Scientist: The target is a putative restriction endonuclease domain-containing protein from Actinomycetes: MNGKLGVKAVLDGDHGRIIAWLTQICMQSGEGRWLFPEQGLRIETHRKGNARPDGLLAPIDTFVGQGEWADPEGVLMVVEVTSGDSDTDRRDRAEKPRAYAETGLPVYLLIDRDTCEVKVHSAPDGVRYEQVVTVPFGKSVALPDPVGIELDTEPLKDWVH

The starting binder is a nanobody, numbered sequentially along its chain: QVQLQESGGGLVQAGGSLRLSCAASGTILLIFLMGWYRQAPGKEREFVAAILLNGRTYYADSVKGRFTISRDNAKNTVYLQMNSLKPEDTAVYYCAVEAFDDESGRVGRYWGQGTQVTVSS

This is the structural model for those sequences.
């Protein structure tokens, strides 16, 4: 058990601020796409079941007519923001990169508030992401094609609680 | 909790016009996207139009040139002006927003209860 942030089942206002910040960046960066909060994805192709990422970047009309669990085709990026908790979260974080890569999601953005790092996973090969760029909060990092955004992570320093 | 209230639906003859409104209320810090979707009986819900916080608009091909979306940020209200209505526009129209909700601390997607639009020939 940790004595740091009260992190079990915590979705605090800083989590929402990070997603709001990313939403505005994605909105300003290109036409016809949108960062959808908490849209479920079907990832059963590799027997991993379903996922509900904190954010999904996709064409604005991608999820029309797809219920709670949408087909991942067309998704450009998935985003996860950690709650800052436990060994269980660390194990789940290790498994998510594999599941998303097996599904073929082009970019996986992890904002890790436990380590204060941003991890950008790209170039999925059906097994894993071949490229992982890690920067500490405060450094710029590229979200590569098909996303095509240069992300200034300085604001994340204010949202680690 | 964010709540949405649609109004302005009704019965109209083909070629006519209606204006839908949807007001968002609750503990809203910011609304990023306001949009309209519709669902005809026996069909899946489909996208109609969206307007982003930066004012950019998007329309389904089936409504381009006939429908106009707008928003009033001071009132947290989105409008859909529907002109040159056709019988195939008959559906329940749903308002949706994506908003940063102060109470939950999350960016979420919220739906209204829907308003019926019926276009008679």
């Amino acid at each position: 058990m940790n004595g740091k942030l009260g992190v079990k089942a915590v979705l605090d206002g800083d989590h929402g601020r990070i997603i709001a910040w990313l939403t505005q960046i994605c909105m300003q960066s290109g036409e016809g796409r949108w960062l959808f909060p908490e849209q479920g994805l079907r990832i059963e192709t590799h027997r991993k079941g379903n996922a509900r990422p904190d954010g999904l970047l996709a064409p604005i009309d991608t999820f029309v007519g797809q219920g709670e669990w949408a087909d991942p085709e067309g998704v450009l990026m998935v985003v996860e923001v950690t709650s800052g908790d436990s060994d269980t979260d660390r194990r789940d974080r290790a498994e998510k990169p594999r599941a998303y890569a097996e599904t073929g999601l082009p970019v996986y953005l992890l904002i890790d508030r436990d380590t204060c790092e941003v991890k950008v996973h790209s170039a999925p090969d059906g097994v894993r992401y071949e490229q992982v760029v890690t920067v500490p909060f405060g450094k710029s990092v590229a979200l590569p094609d098909p996303v095509g955004i240069e992300l200034d992570t300085e604001p994340l320093k204010d949202w680690v609680h | 909790q964010v709540q949405l209230q649609e109004s302005g639906g009704g019965l109209v003859q083909a070629g006519g016009s209606l204006r839908l409104s949807c007001a968002a209320s609750g503990t809203i810090l910011l609304i990023f996207l306001m949009g309209w979707y519709r669902q005809a009986p026996g069909k899946e819900r489909e996208f109609v139009a969206a307007i982003l916080l930066n004012g950019r608009t998007y329309y389904a091909d089936s409504v381009k040139g006939r429908f106009t979306i707008s928003r009033d940020n001071a009132k947290n209200t989105v409008y859909l002006q529907m002109n040159s209505l056709k019988p195939e526009d008959t559906a329940v129209y749903y308002c949706a927003v994506e908003a940063f909700d102060d109470e939950s601390g999350r960016v979420g997607r919220y739906w209204g209860q829907g308003t019926q639009v019926t276009v008679s020939s």

How does it sit?

Colleague: The structures are modeled, so every effect on binding is a prediction. Binder F32, L33, L52 and E98 surround target W34. CDR2 covers target M27, CDR3 lies along the helix bearing target G16 and A20, and the framework meets target V64 and G65.

Scientist: What comes of E to T at position 98 with G to D at 105?

Colleague: The pair is expected to hurt. In CDR3, T98 still rests against target W34 and P37 but lacks glutamate's hydrogen bond to W34. D105 touches target G13, giving up glycine's backbone hydrogen bond to target G16. Either loss could matter, and the start remains the working design.

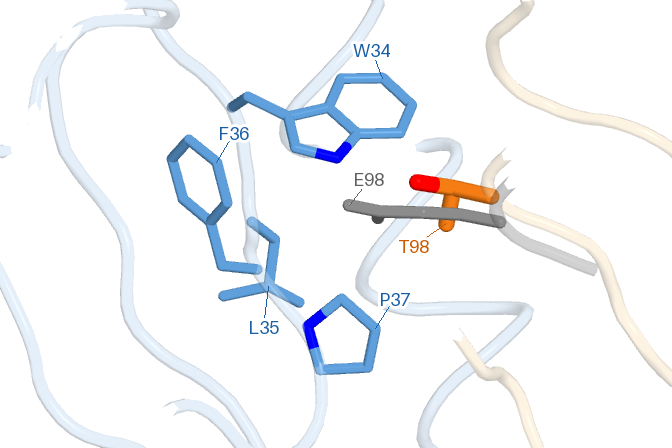
E to T at 98 beside target W34 and P37, with the old side chain gray, the new orange and the target blue. Each close-up shows one of several predicted models, with close polar atoms joined by dashes; the text follows the consensus of the predictions, so the two can differ.

Scientist: How about L to K at 33, L to V at 52 and F to L at 100?

Colleague: That is predicted to bind far worse, with no reliable placement. Both original leucines touch target W34, and binder F100 covers target G16, R17 and A20. Adding charge and shrinking two hydrophobic side chains plausibly undermines this packing.

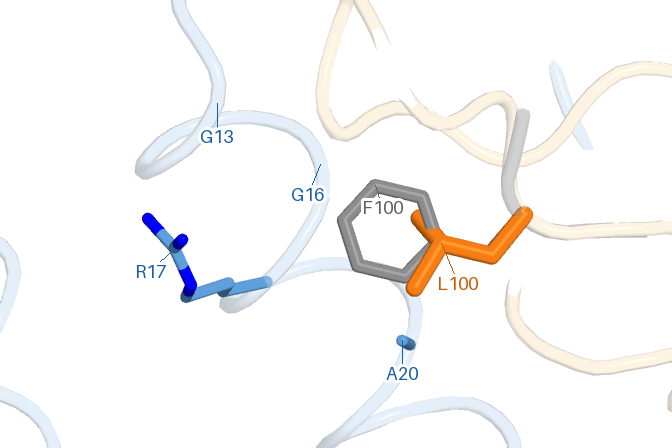
F to L at 100, overlaid on the earlier pose, near target G16, R17 and A20.

Scientist: And I to P at 28, with L to F at both 52 and 53?

Colleague: It comes out behind in the prediction, and its pose is uncertain. Binder I28 has no stable contact, while both leucines lie against target M27. Rings may crowd that methionine, or proline may distort CDR1.

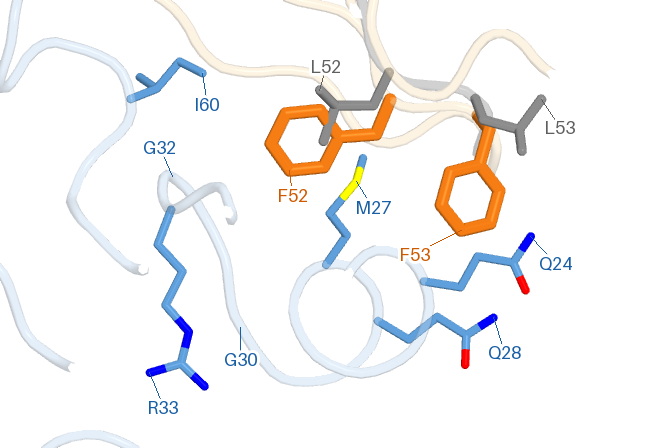
L to F at 52 and 53, near target Q24, M27 and Q28.

Scientist: What about F to Y at 32 and E to Y at 98?

Colleague: They are expected to hurt badly, and the binder finds no convincing position. Its F32 normally nestles among target A20, T23, Q24 and W34. An added hydroxyl there, or a bulky ring at 98, may not fit around that tryptophan.

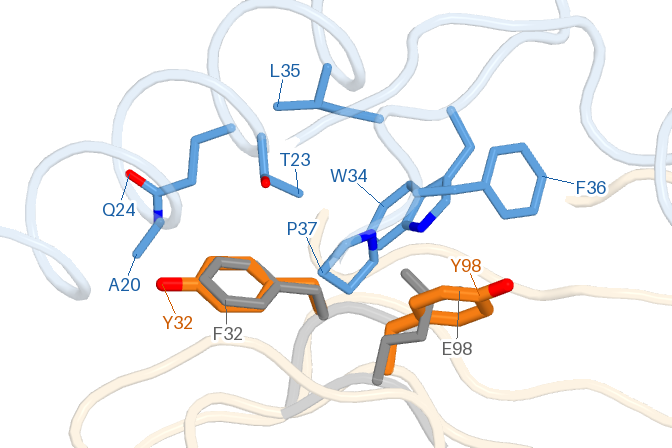
F to Y at 32 and E to Y at 98, with target A20, T23, W34 and P37.

Scientist: Suppose the step is R to K at 56 and F to M at 100?

Colleague: The prediction puts it far behind, without a dependable pose. Binder R56 forms a salt bridge with target E31. Lysine keeps the charge but offers fewer hydrogen bonds, and methionine lacks the flat face that F100 lays on the target helix. Either could be responsible.

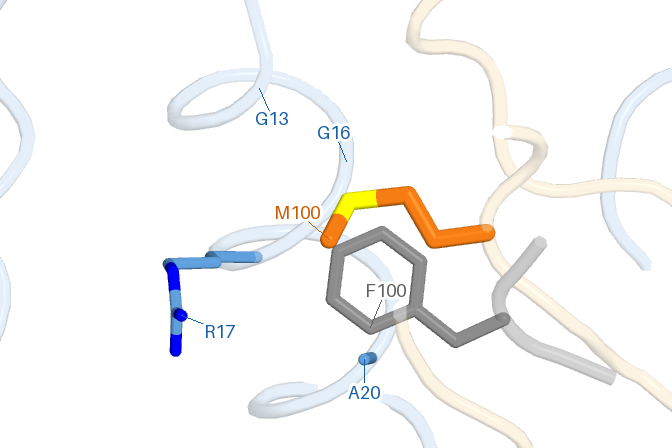
F to M at 100, beside target G16, R17 and A20.

Scientist: What of L to G at 33, Y to P at 58 and G to R at 105?

Colleague: These are predicted to be very harmful, leaving the placement unresolved. Binder L33 and Y58 both touch target I60, and Y58 hydrogen-bonds to the backbone of target G32. Glycine and proline remove most of that contact surface, while arginine adds bulk near the target helix.

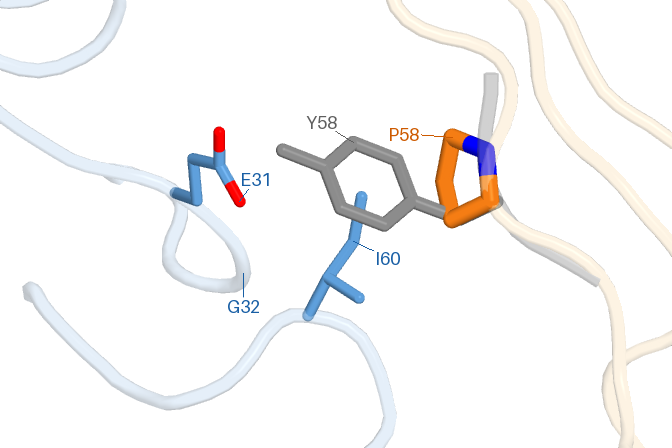
Y to P at 58, overlaid on the earlier pose, near target E31, G32 and I60.

Scientist: And E to T at 98 with R to F at 109?

Colleague: This step is expected to help and becomes the working design. Here T98 keeps the hydrogen bond to target W34. Position 109 trades a hydrogen bond with target Q39 for packing against target F36 and P37, nonpolar partners that suit a ring. The individual contributions aren't separated here.

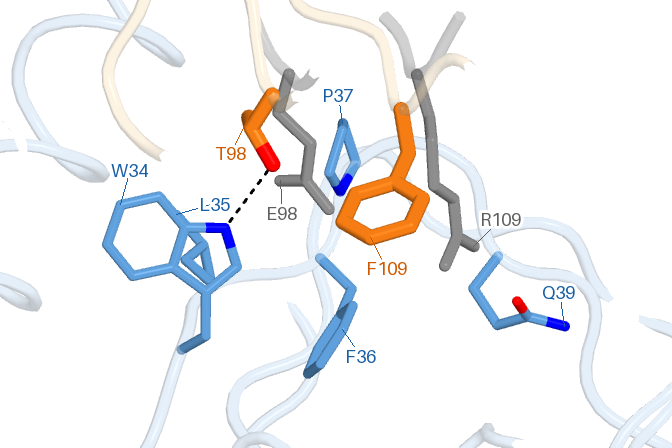
E to T at 98 and R to F at 109, with target W34, F36, P37 and Q39.

Scientist: How do L to F at 33, L to P at 53 and N to S at 54 fare?

Colleague: Far behind the working design in the prediction, with no trustworthy pose. A ring may overfill the space L33 occupies between target W34 and I60. Binder L53 and N54 both touch target M27, and proline and serine could disturb that CDR2 turn.

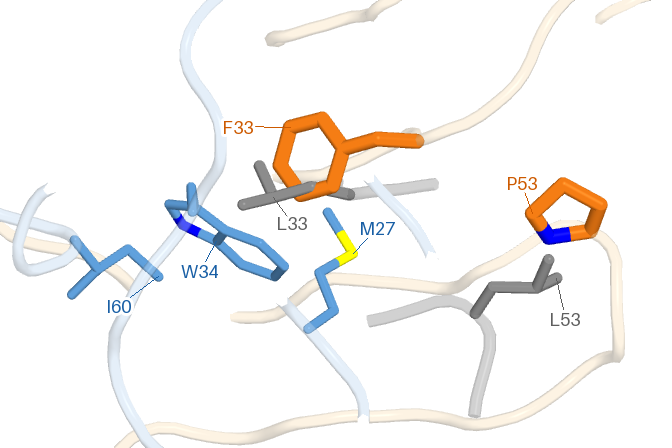
L to F at 33 and L to P at 53, near target M27, W34 and I60.

Scientist: What does F to R at 109 do alone?

Colleague: It is predicted to bind worse. Arginine regains the hydrogen bond to target Q39 but leaves target F36, and binder T98 loses its bond to target W34. This substitution isolates position 109, suggesting that aromatic packing is worth more there than the polar contact. F109 stays.

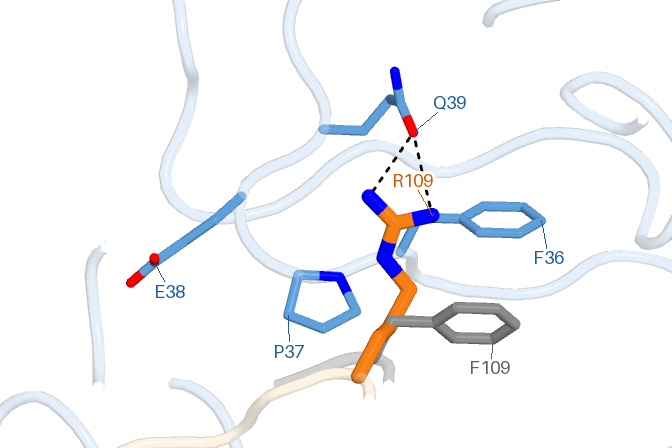
F to R at 109, beside target F36, P37 and Q39.

Scientist: And F to I at 32 with N to L at 54?

Colleague: That is expected to hurt greatly. Binder I32 still touches target A20, T23 and Q24 but no longer reaches W34, and binder L54 drops the contact with target M27. Neighbors shift too, with binder L52 leaving target W34. Hydrophobicity alone apparently cannot replace shape.

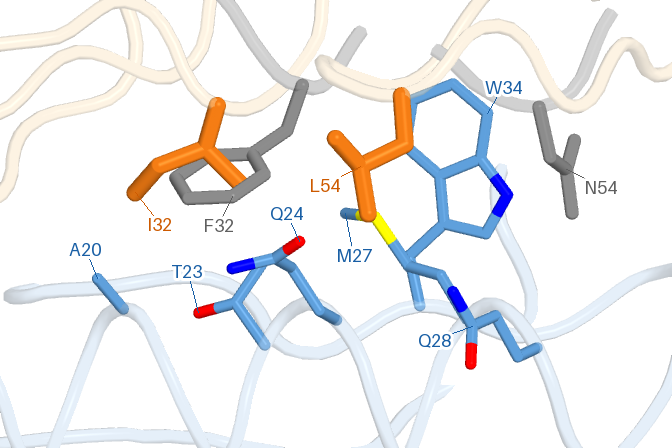
F to I at 32 and N to L at 54, with target T23, M27 and W34.

Scientist: What about L to F at 29, L to Y at 33 and G to D at 105?

Colleague: They come out well behind in the prediction, with no settled pose. Binder L29 makes no lasting contact, and G105 now only grazes target D12 and G16. Aspartate might repel that D12, or tyrosine might crowd target W34.

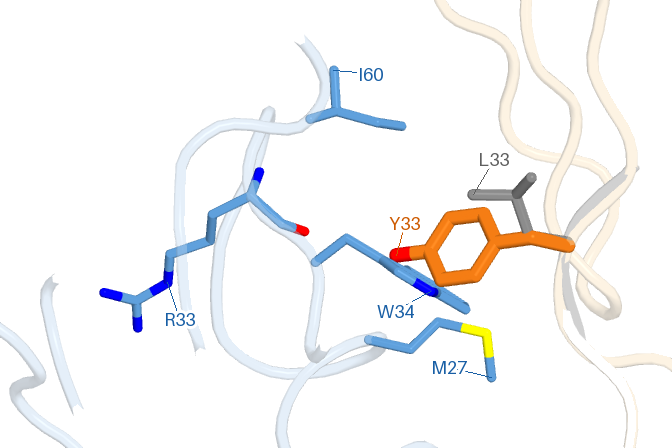
L to Y at 33, overlaid on the earlier pose, near target W34 and I60.

Scientist: Take F to R at 32 and Y to L at 58.

Colleague: Much worse binding is predicted, and the pose is unreliable. Arginine brings charge to the ring's seat beside target A20 and W34, while leucine cannot make tyrosine's hydrogen bond to target G32.

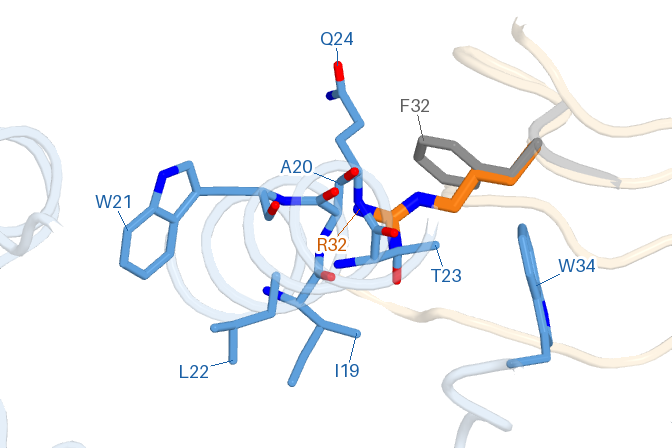
F to R at 32, overlaid on the earlier pose, among target A20, T23, Q24 and W34.

Scientist: And L to K at 33 with G to R at 105?

Colleague: The pair is predicted to be strongly harmful, with no credible placement. Lysine would put charge against nonpolar target W34 and I60. Arginine could in principle pair with target D12, but nothing suggests a rescue.

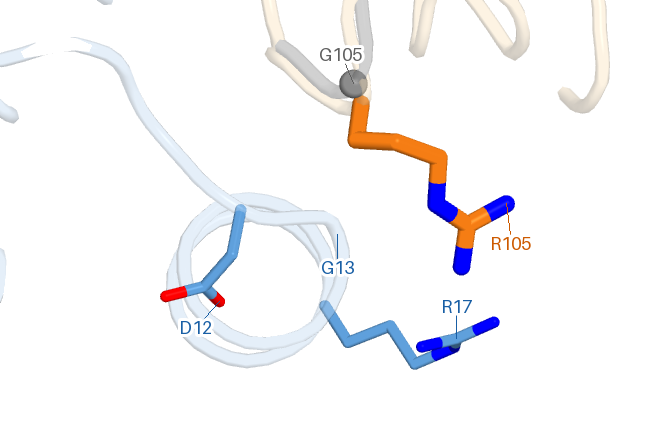
G to R at 105, overlaid on the earlier pose, near target D12, G13 and R17.

Scientist: How about L to V at 52, N to L at 54 and F to H at 100?

Colleague: It is expected to hurt severely, and its position is unclear. Valine may fall short of target M27 and W34, leucine replaces a turn-friendly asparagine, and histidine offers the target helix a smaller, more polar ring.

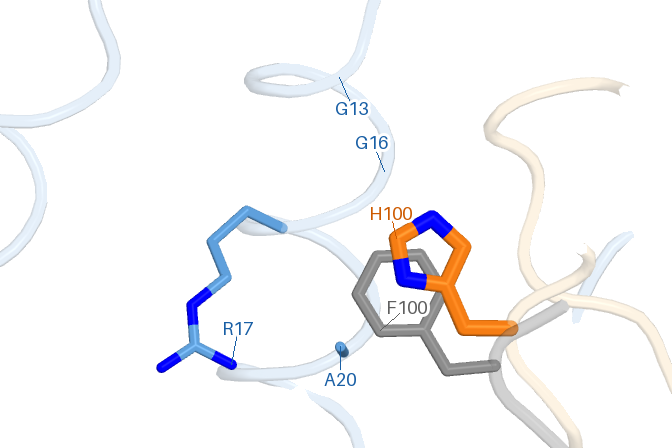
F to H at 100, beside target G16, R17 and A20.

Scientist: What of T to I at 57, T to E at 98 and D to L at 102?

Colleague: This comes out ahead in the prediction, and all three enter the working design. Binder E98 hydrogen-bonds to target T23 as well as W34. Position 57 has no stable contact before or after, and L102, replacing an unengaged aspartate, just brushes target V10. These contacts don't establish which substitution matters.

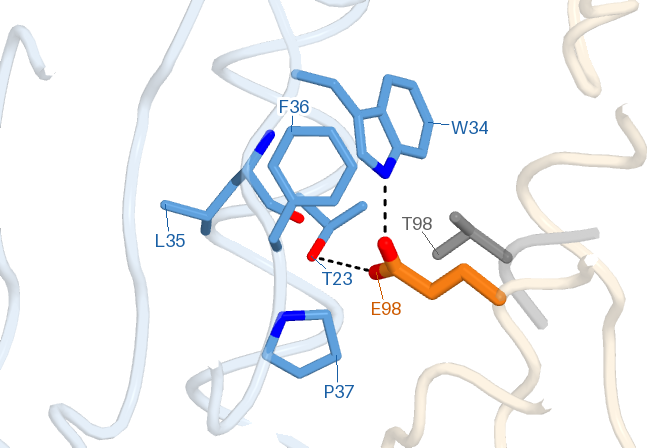
T to E at 98, with target T23, W34 and P37.

Scientist: And R to Y at 56, Y to H at 58 and G to V at 105?

Colleague: They are predicted to bind much worse. Binder Y56 and H58 stay against the target loop but lose the hydrogen bonds to its G30 and G32 backbone. Binder V105 touches target G13, losing the bond glycine makes to target G16 in the working design. Packing seems a poor replacement for those bonds.

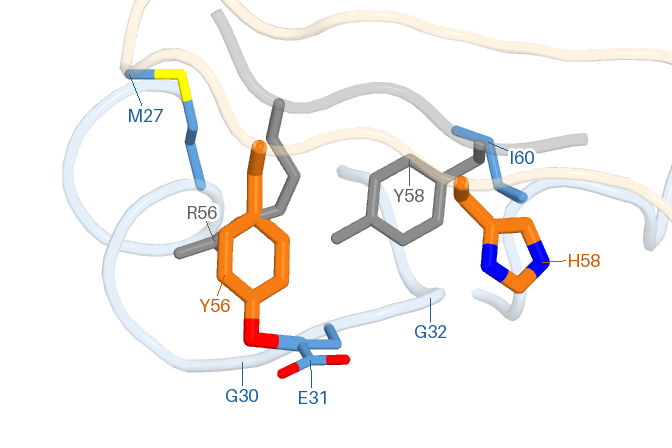
R to Y at 56 and Y to H at 58, with target G30, E31, G32 and I60.

Scientist: What about E to T at 98 by itself?

Colleague: It is predicted to be helpful and is kept. Threonine gives up the bond to target T23 but retains the W34 bond and the packing on W34 and P37, while binder Y37 regains target V64. A small, neutral side chain may be easier to bury here. That suggests the earlier three-way gain comes from I57, L102 or both.

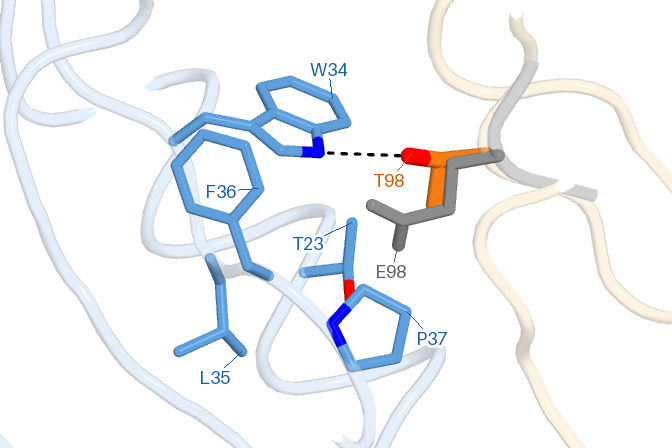
E to T at 98, beside target T23, W34 and P37.

Scientist: Which design is best overall?

Colleague: The one carrying I57, T98, L102 and F109, which comes out far ahead of the start in the prediction, with a confidently modeled interface: QVQLQESGGGLVQAGGSLRLSCAASGTILLIFLMGWYRQAPGKEREFVAAILLNGRIYYADSVKGRFTISRDNAKNTVYLQMNSLKPEDTAVYYCAVTAFDLESGRVGFYWGQGTQVTVSS

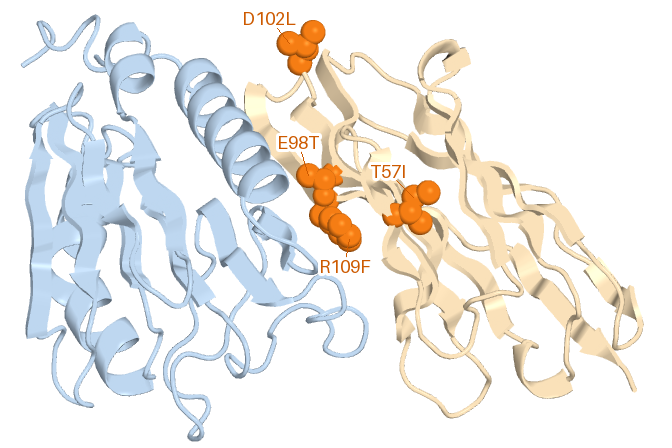
The final complex, target pale blue and binder pale orange, with side chains changed from the start as orange spheres.

Scientist: So what does this target want?

Colleague: The predictions favor close packing around target W34 and M27, from binder F32 and leucines at 33, 52 and 53, with N54 alongside. They favor binder F100 and V107 against the target helix, R56 and Y58 bonding to target backbone, and R106 pairing with target E38 and D54. The clearest preferences are small, polar threonine over glutamate at 98, and phenylalanine over arginine at 109, facing target F36 and P37.

They disfavor charge or resizing at 32, 33 and 52, replacing the ring at 100, and adding a side chain at 105. Those changes all come in combinations, so the cost of each alone remains uncertain.